# Tuning a nanobody against a Flavihumibacter LytTR-type domain

A tryptophan on a short helix is the landmark of this binding site, with a strand and the chain's last helix close by. The target is an HTH LytTR-type domain-containing protein from an unclassified Flavihumibacter, and the binder is a 122-residue nanobody. All structures and outcomes here are model predictions, and none has been measured.

Target sequence: MDTALVLLCIQRRLHKINVQEILFLKASGRYCTLHTDSKKIKMLLNLGKLSQQLPARHFSRVHRGYLVAWEKIKQITSKWILIGNEKIPLTRGGRKILFQLLSC

Starting nanobody: QVQLVESGGGSVQPGGSLRLSCVVSGYSITSLNIGWFRQVPGKGLEWVSGIRGSTGKTYYADSVKGRFTISQDNAKNTVYLQMNSLKPEDTAMYYCAALKKYPGKDSGDLYWGKGTQVTVSS

Co-folded model of the target and the binder:
């Protein structure tokens, strides 16, 4: 597990964020929101560009609009995952990957 | 509570072999569904193999069938992934995960290990 601090330059302001605190990134239109255990940071960046500033090995794209820290997923069902207090819907691809544990 | 620790990763040449271990603490593997996943940087997570701890029944992704073998050692509370005939496309971070399924439900609590790197290069 990488315990790394990442400096994100968002709207010309630096944010010091511990990668291990990031739960997921959510796209909404032209905005992207980074969700941590304690806060949300909204920014005018697309999800792809923001994800390039993060260590790729910690995250998975389980939905077109979500990039999740897959190690932070606490519960799974056939239709959604629970991460923090958020239920994130699974696409067909995400279900194919994670649902295999349920089917064993 | 449930904790998983992977080991056994490393660098090998194509055609080589590695054995990954997933040591589980805090719960018996005989009551868990345990699987191996892998992730190439910049790619999504891919399921590799699984084992139902209660029965020992094993499952494999098509891409690894015939080359990888998952097994369990209940006395050591450990799951293994024997990887033979390794290819460069098997290069990835490998993670074990355990699902503690809710009785009678299609859901459960999910626990992840920290991962172990496997690199296959000439």
């Amino acid at each position: 597990m990488d315990t790394a601090l990442v400096l994100l330059c968002i709207q010309r302001r630096l944010h010091k964020i511990n990668v291990q605190e990031i739960l997921f990134l959510k796209a909404s239109g032209r905005y992207c929101t980074l969700h941590t255990d304690s806060k949300k940071i909204k920014m005018l960046l697309n999800l792809g560009k923001l994800s390039q500033q993060l260590p790729a090995r910690h995250f998975s794209r389980v939905h077109r609009g979500y990039l999740v820290a897959w190690e932070k997923i606490k519960q799974i069902t056939s239709k959604w995952i629970l991460i923090g207090n958020e239920k994130i819907p699974l696409t067909r691809g995400g279900r194919k990957i994670l649902f295999q544990l349920l089917s064993c | 509570q449930v904790q998983l620790v992977e080991s056994g990763g490393g660098s090998v040449q194509p055609g080589g072999s590695l054995r990954l271990s997933c040591v589980v603490s805090g719960y018996s593997i005989t009551s868990l569904n345990i699987g191996w996943f892998r992730q190439v940087p910049g790619k999504g997570l891919e399921w590799v193999s699984g084992i139902r701890g209660s029965t020992g029944k094993t499952y494999y992704a098509d891409s690894v069938k015939g080359r990888f073998t998952i097994s369990q050692d209940n006395a050591k509370n450990t799951v293994y992934l024997q990887m033979n005939s390794l290819k460069p496309e098997d290069t990835a971070m490998y993670y074990c995960a355990a699902l503690k399924k809710y009785p009678g439900k299609d859901s459960g609590d999910l626990y992840w290990g920290k991962g172990t790197q496997v690199t296959v290069s000439s």

Residues are numbered sequentially along each chain, not by an antibody scheme. The tryptophan is the target's W70, surrounded by the binder's framework residues Q39, L45, Y95 and W112. The binder's CDR3 runs along target residues K74 to S78, while its CDR2 meets the terminal C104. Each round alters the working design, the best one so far.

## 1. D109A

D109A, in CDR3, makes the modelled interaction much weaker. The binder's aspartate hydrogen-bonds to the target's Q75, and with alanine there is no reliable pose. A methyl group cannot accept that bond, so the carboxylate probably helps hold the loop against the strand. The working design keeps D109.

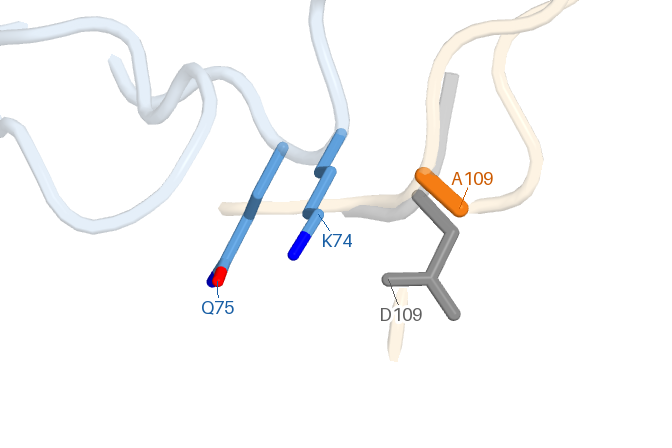
D109A is shown near the target's K74 and Q75, with the old side chain gray, the new one orange and target residues blue. In every panel, a dashed line is a polar contact in that particular model; the discussion ignores those that don't recur across predictions.

## 2. R52K, D106S, S107N and G108I

With R52K, D106S, S107N and G108I together, the modelled interaction weakens sharply. Beforehand, the binder's R52 lies against the target's C104 and bonds to its backbone. In CDR3, D106 bonds to target S78, S107 rests on target T77, and G108 pairs backbone to backbone with target I76. The variant cannot be placed with confidence, so the loss cannot be traced to one change. All four are dropped.

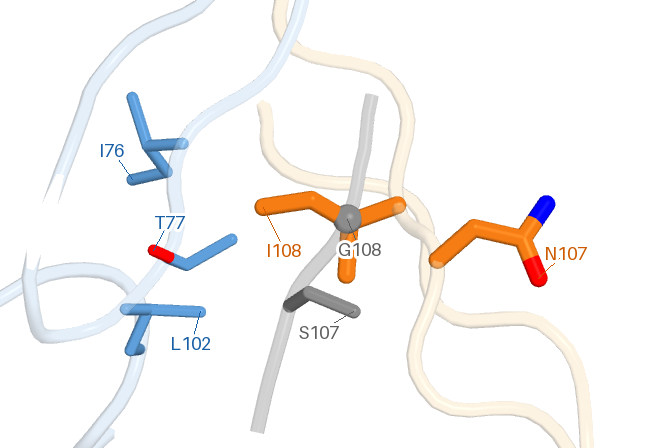
G108I and S107N are laid onto the earlier pose, beside the target's I76, T77 and L102.

## 3. I51P, Y59R, D106A and S107T

Combining I51P, Y59R, D106A and S107T leaves the modelled interaction far weaker. The binder's I51 has no stable target contact, while Y59, D106 and S107 meet the target's C104, S78 and T77 respectively. No trustworthy pose remains. Proline could distort the base of CDR2, and alanine cannot bond to the target's S78, but neither effect is isolated. The set is discarded.

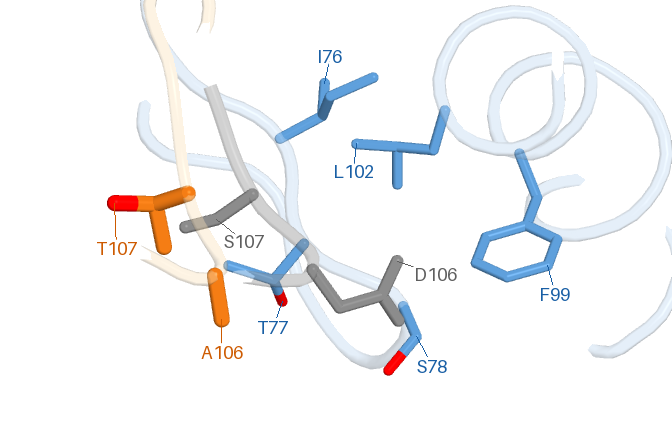
S107T and D106A are overlaid on the earlier pose, with the target's I76, T77, S78, F99 and L102.

## 4. S107T

S107T alone leaves the modelled interaction about the same. Threonine keeps serine's contact with the target's T77 and also reaches Q75. The binder's D106 gains contact with target T77 and a bond to the S78 backbone, while its Y102 loses a bond to target Q75. The extra methyl group fits, but the gains and loss seem to cancel. Serine stays.

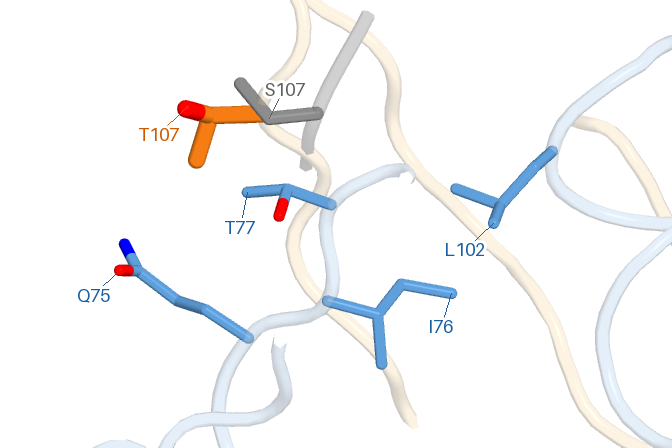
S107T is shown with the target's Q75, I76, T77 and L102.

## 5. G108S

G108S makes no real difference to the modelled interaction. Serine preserves the backbone pairing with the target's I76, which needs no particular side chain. The binder's D106 draws closer to target T77 and S78, while its L99, Y102 and S107 lose contacts with target I76, Q75 and T77 respectively. A small side chain is tolerated here, but the working design retains glycine.

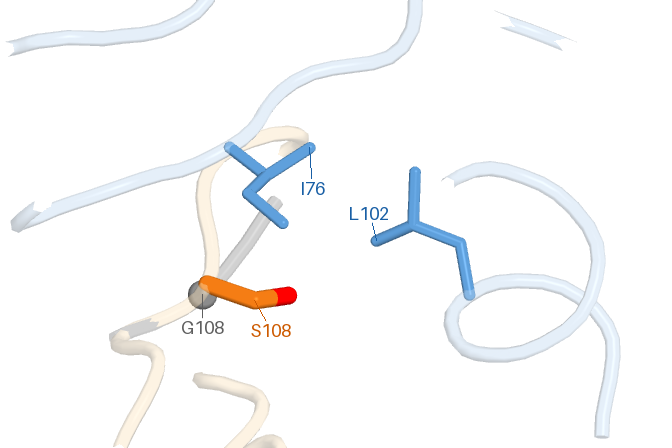
G108S is shown beside the target's I76 and L102.

## 6. L110P

The change L110P weakens the modelled interaction greatly. The binder's leucine nestles against the target's I73 and I76, and its backbone hydrogen-bonds to that of K74. With proline, no dependable pose emerges. Proline lacks a backbone NH and has a short, rigid side chain, so it plausibly spoils both pairing and packing. Leucine stays.

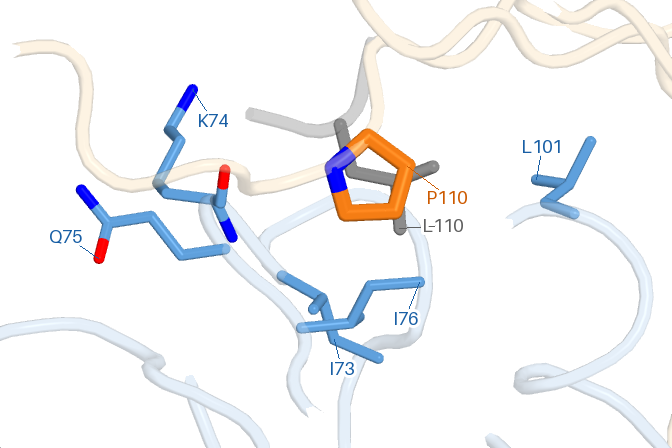
L110P is placed on the earlier pose, among the target's I73, K74, Q75, I76 and L101.

## 7. Y59K

Y59K, in CDR2, strengthens the modelled interaction. The binder's tyrosine simply leans on the target's C104, whereas lysine hydrogen-bonds to Q100 and S103 on the last helix. A flexible chain tipped with an amine appears to suit these polar groups better than a ring does. Arginine at this position came with three other changes in round 3, so it offers no clean comparison. K59 joins the working design.

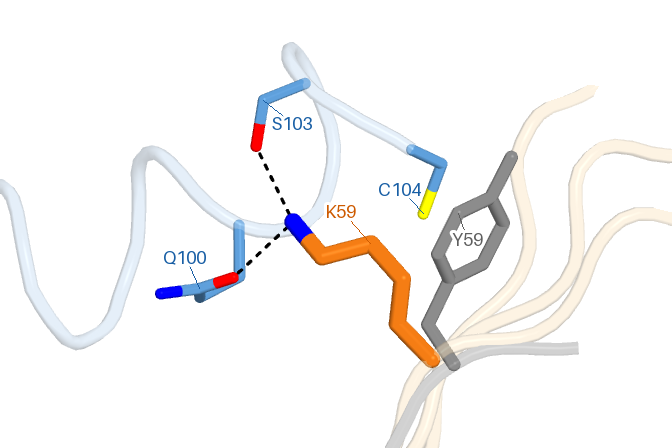
Y59K is shown with the target's Q100, S103 and C104.

## 8. I34L, Y102Q, D106L and G108Q

When I34L, Y102Q, D106L and G108Q are made together, the modelled interaction gets weaker. Binder position 34 only grazes the target's L101, before and after. The binder's Q102 brushes target Q75 without tyrosine's hydrogen bond. Its D106, which in this working design rests on target F99, becomes a leucine that scarcely reaches target T77. Its Q108 keeps the backbone pairing with target I76 and adds contact with target L102.

Elsewhere, the binder's K59 loses its bond to target Q100, and N33 and S107 slip off target C104 and T77. The losses are scattered, no single change can be blamed, and none is kept.

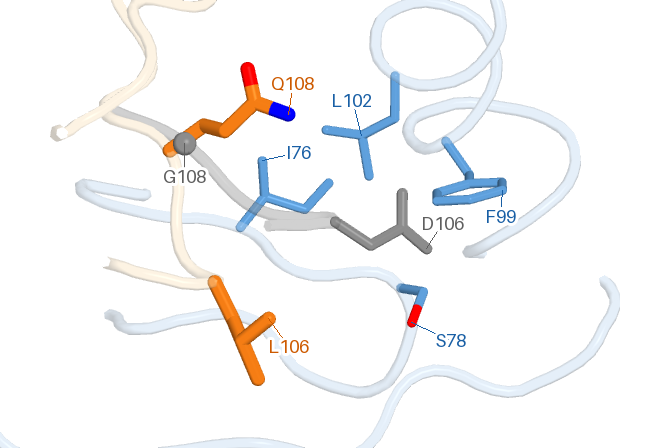
G108Q and D106L are shown with the target's I76, S78, F99 and L102.

## 9. S107T

S107T, now alongside K59, leaves the modelled interaction essentially level. Serine and threonine both rest on the target's T77. As in round 4, the binder's D106 gains a bond to the target's S78 backbone and its Y102 loses the bond to target Q75. This looks like an even exchange, and serine remains.

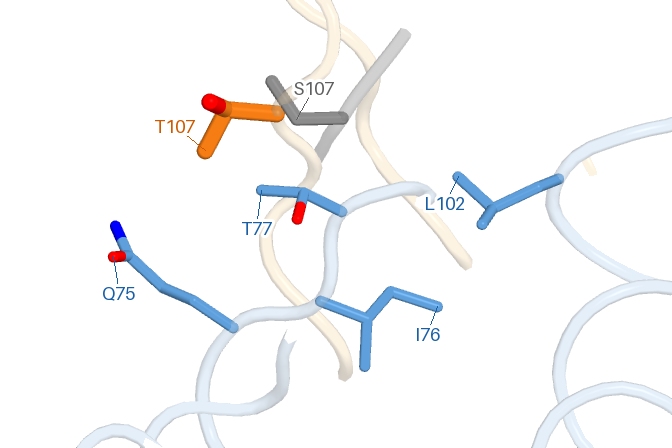
S107T is shown near the target's Q75, I76, T77 and L102.

## 10. L99V

With L99V, in CDR3, the modelled interaction gets stronger. The binder's leucine touches the target's I76, L101 and L102, and the shorter valine gives up I76. In return, the binder's N33 settles against target L101 and bonds to the backbone of target L102, while its F37 reaches target L98.

A compact side chain branched close to the backbone may let the last helix sit more snugly. A residue can thus lose a contact of its own while the surrounding interface gains. V99 is carried forward.

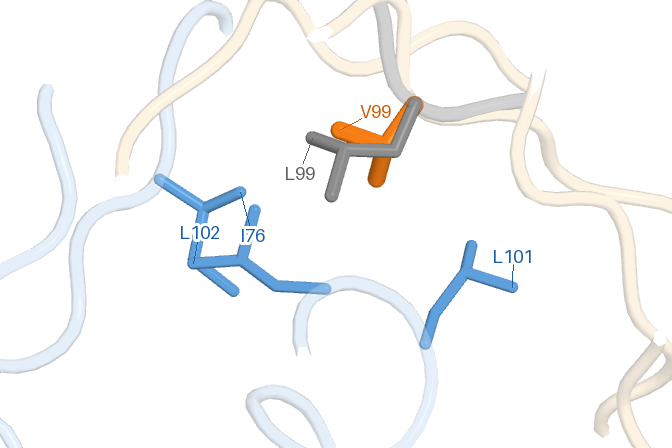
L99V is shown against the target's I76, L101 and L102.

## 11. L110Q

L110Q leaves the modelled interaction much weaker. The binder's leucine here lies against the target's I73 and pairs with the K74 backbone, and the glutamine variant has no convincing pose. Unlike proline, glutamine can still offer a backbone NH. The side chain therefore seems to matter in its own right, with a polar amide ill suited to this greasy spot. L110 is retained.

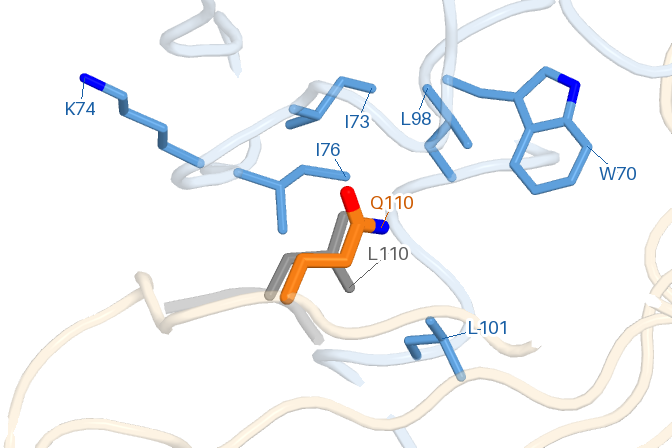
L110Q is shown with the target's W70, I73, K74, I76, L98 and L101.

## 12. S107T

In the V99 background, S107T again leaves the modelled interaction about where it was. Threonine meets the target's T77 just as serine does, and no other contacts shift. This position seems indifferent to the added methyl group. The working design is unchanged.

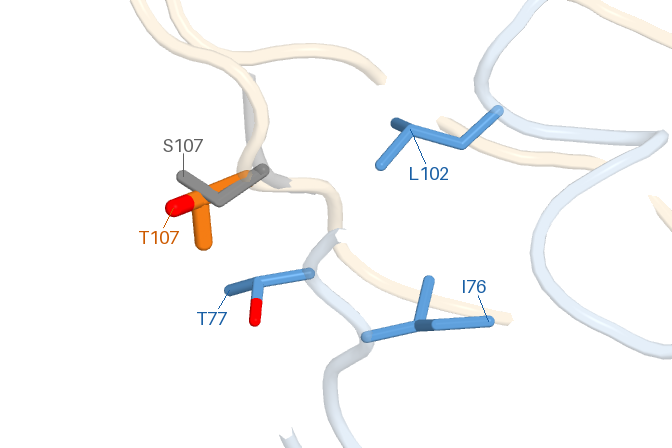
S107T is shown beside the target's I76, T77 and L102.

## 13. G50I, S107G, G108F and L110G

The changes G50I, S107G, G108F and L110G make the modelled interaction far weaker. Beforehand, the binder's G50 skims the target's C104, S107 rests on target T77, G108 pairs with target I76, and L110 meets target I73 and K74. Afterwards the binder has no reliable placement. Stripping away the leucine side chain is a plausible cause, given round 11, but bulk replacing two glycines could also interfere. All four are set aside.

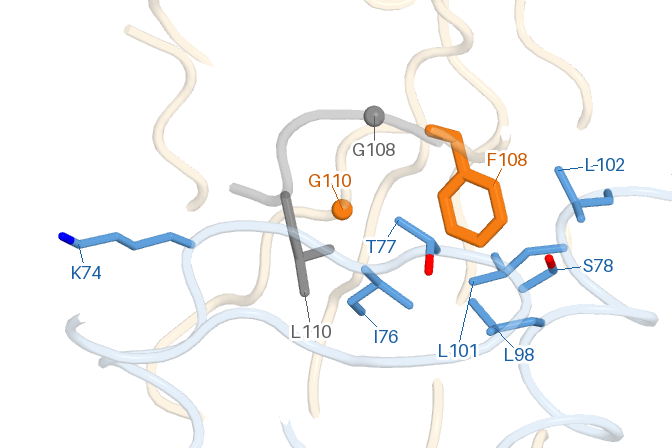
G108F and L110G are shown with the target's K74, I76, T77, S78, L98, L101 and L102.

## 14. Y102R

Y102R neither strengthens nor weakens the modelled interaction appreciably. The binder's tyrosine hydrogen-bonds to the target's Q75, whereas arginine only lies against it. That bond also vanished without net cost in rounds 4, 5 and 9, so it appears dispensable, unlike the one from the binder's D109 to the same glutamine. Tyrosine stays.

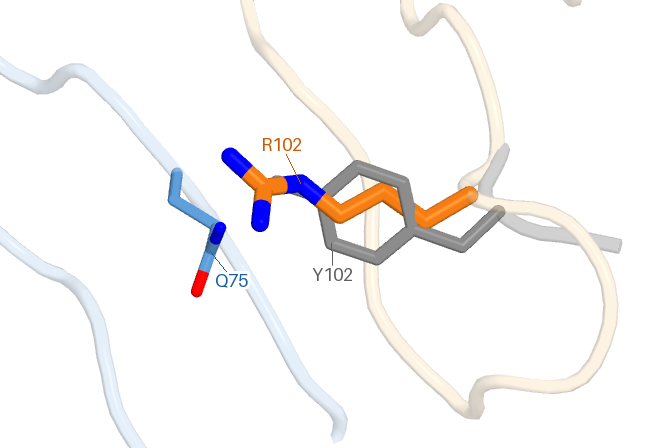
Y102R is shown next to the target's Q75.

## 15. I51V, V99I, K101R and S107T

Together, I51V, V99I, K101R and S107T make the modelled interaction stronger. The binder's I99 regains contact with the target's I76 while holding target L101 and L102. Its R101 rests on target L102 as lysine did, T107 meets target Q75 as well as T77, and position 51 still only skims target C104. The binder's N33 loses contact with target C104, and its Y102 no longer bonds to target Q75.

Isoleucine combines valine's branching with a longer reach, which may explain the gain, but no variant isolates it. All four changes enter the working design.

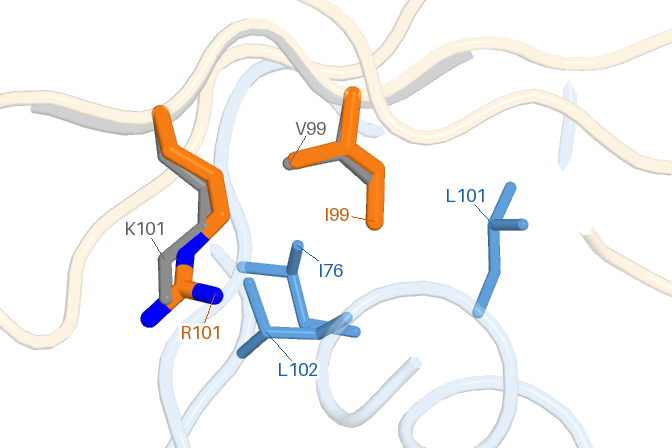
V99I and K101R are shown with the target's I76, L101 and L102.

## 16. V51I, R52W, T107Q and L110Y

With V51I, R52W, T107Q and L110Y, the modelled interaction becomes much weaker. Binder position 51 loses its faint touch on the target's C104. W52 lies against target S103 and C104 but lacks arginine's bond to the C104 backbone. Q107 keeps target T77 and loses Q75. Y110 preserves the pairing with target K74 and touches both I73 and I76.

The binder's N33 also loses its hold on target L101 and L102, and F37 leaves target L98, undoing the contacts gained in round 10. The larger rings may displace the helix, though the individual effects cannot be separated. The set is not kept.

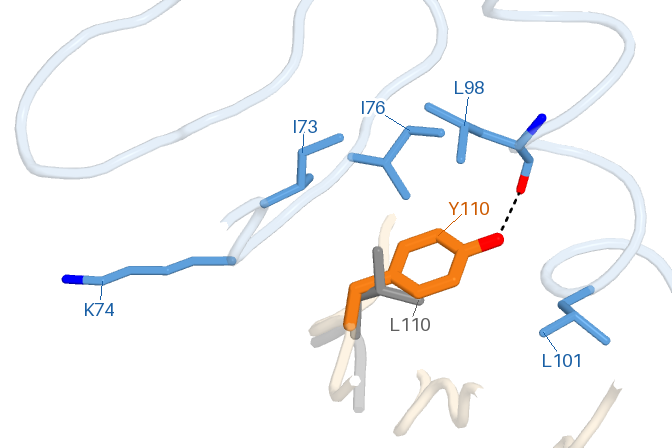
L110Y is shown among the target's I73, K74, I76, L98 and L101.

## What this target wants from a binder

The best design comes from round 15 and differs from the start by I51V, Y59K, L99I, K101R and S107T. Its modelled interaction is much stronger than the starting one, and the predicted interface is moderately confident.

Final nanobody: QVQLVESGGGSVQPGGSLRLSCVVSGYSITSLNIGWFRQVPGKGLEWVSGVRGSTGKTKYADSVKGRFTISQDNAKNTVYLQMNSLKPEDTAMYYCAAIKRYPGKDTGDLYWGKGTQVTVSS

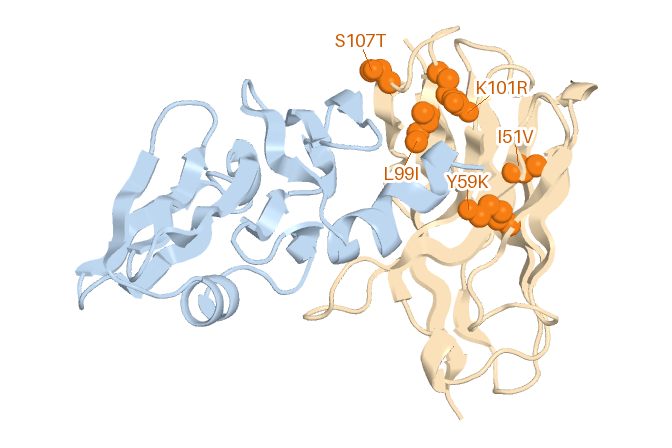
The final complex is shown with the target pale blue, the binder pale orange and side chains that differ from the start as orange spheres.

The predictions favor a CDR3 that pairs with the target's strand through the backbones of binder positions 108 and 110. They favor leucine at 110 against the target's I73, and aspartate at 109 to bond with its Q75. Against the target's last helix, they favor valine or isoleucine at binder position 99, on the hydrophobic L101 and L102, and lysine at 59, reaching the polar Q100 and S103.

The binder's Q39, L45, Y95 and W112 enclose the target's W70, and its N33, F37 and W47 line the last helix. These were never changed, so their importance is inferred from contacts alone. The binder's R52 and D106, which bond to the target's C104 and S78, were replaced only in unsuccessful combinations.

The predictions tolerate serine or threonine at binder position 107, glycine or serine at 108, and tyrosine or arginine at 102. They argue against alanine at 109 and against proline or glutamine at 110. Bulky residues at 108 or an aromatic ring at 110 also deserve caution, although that evidence comes only from combined changes.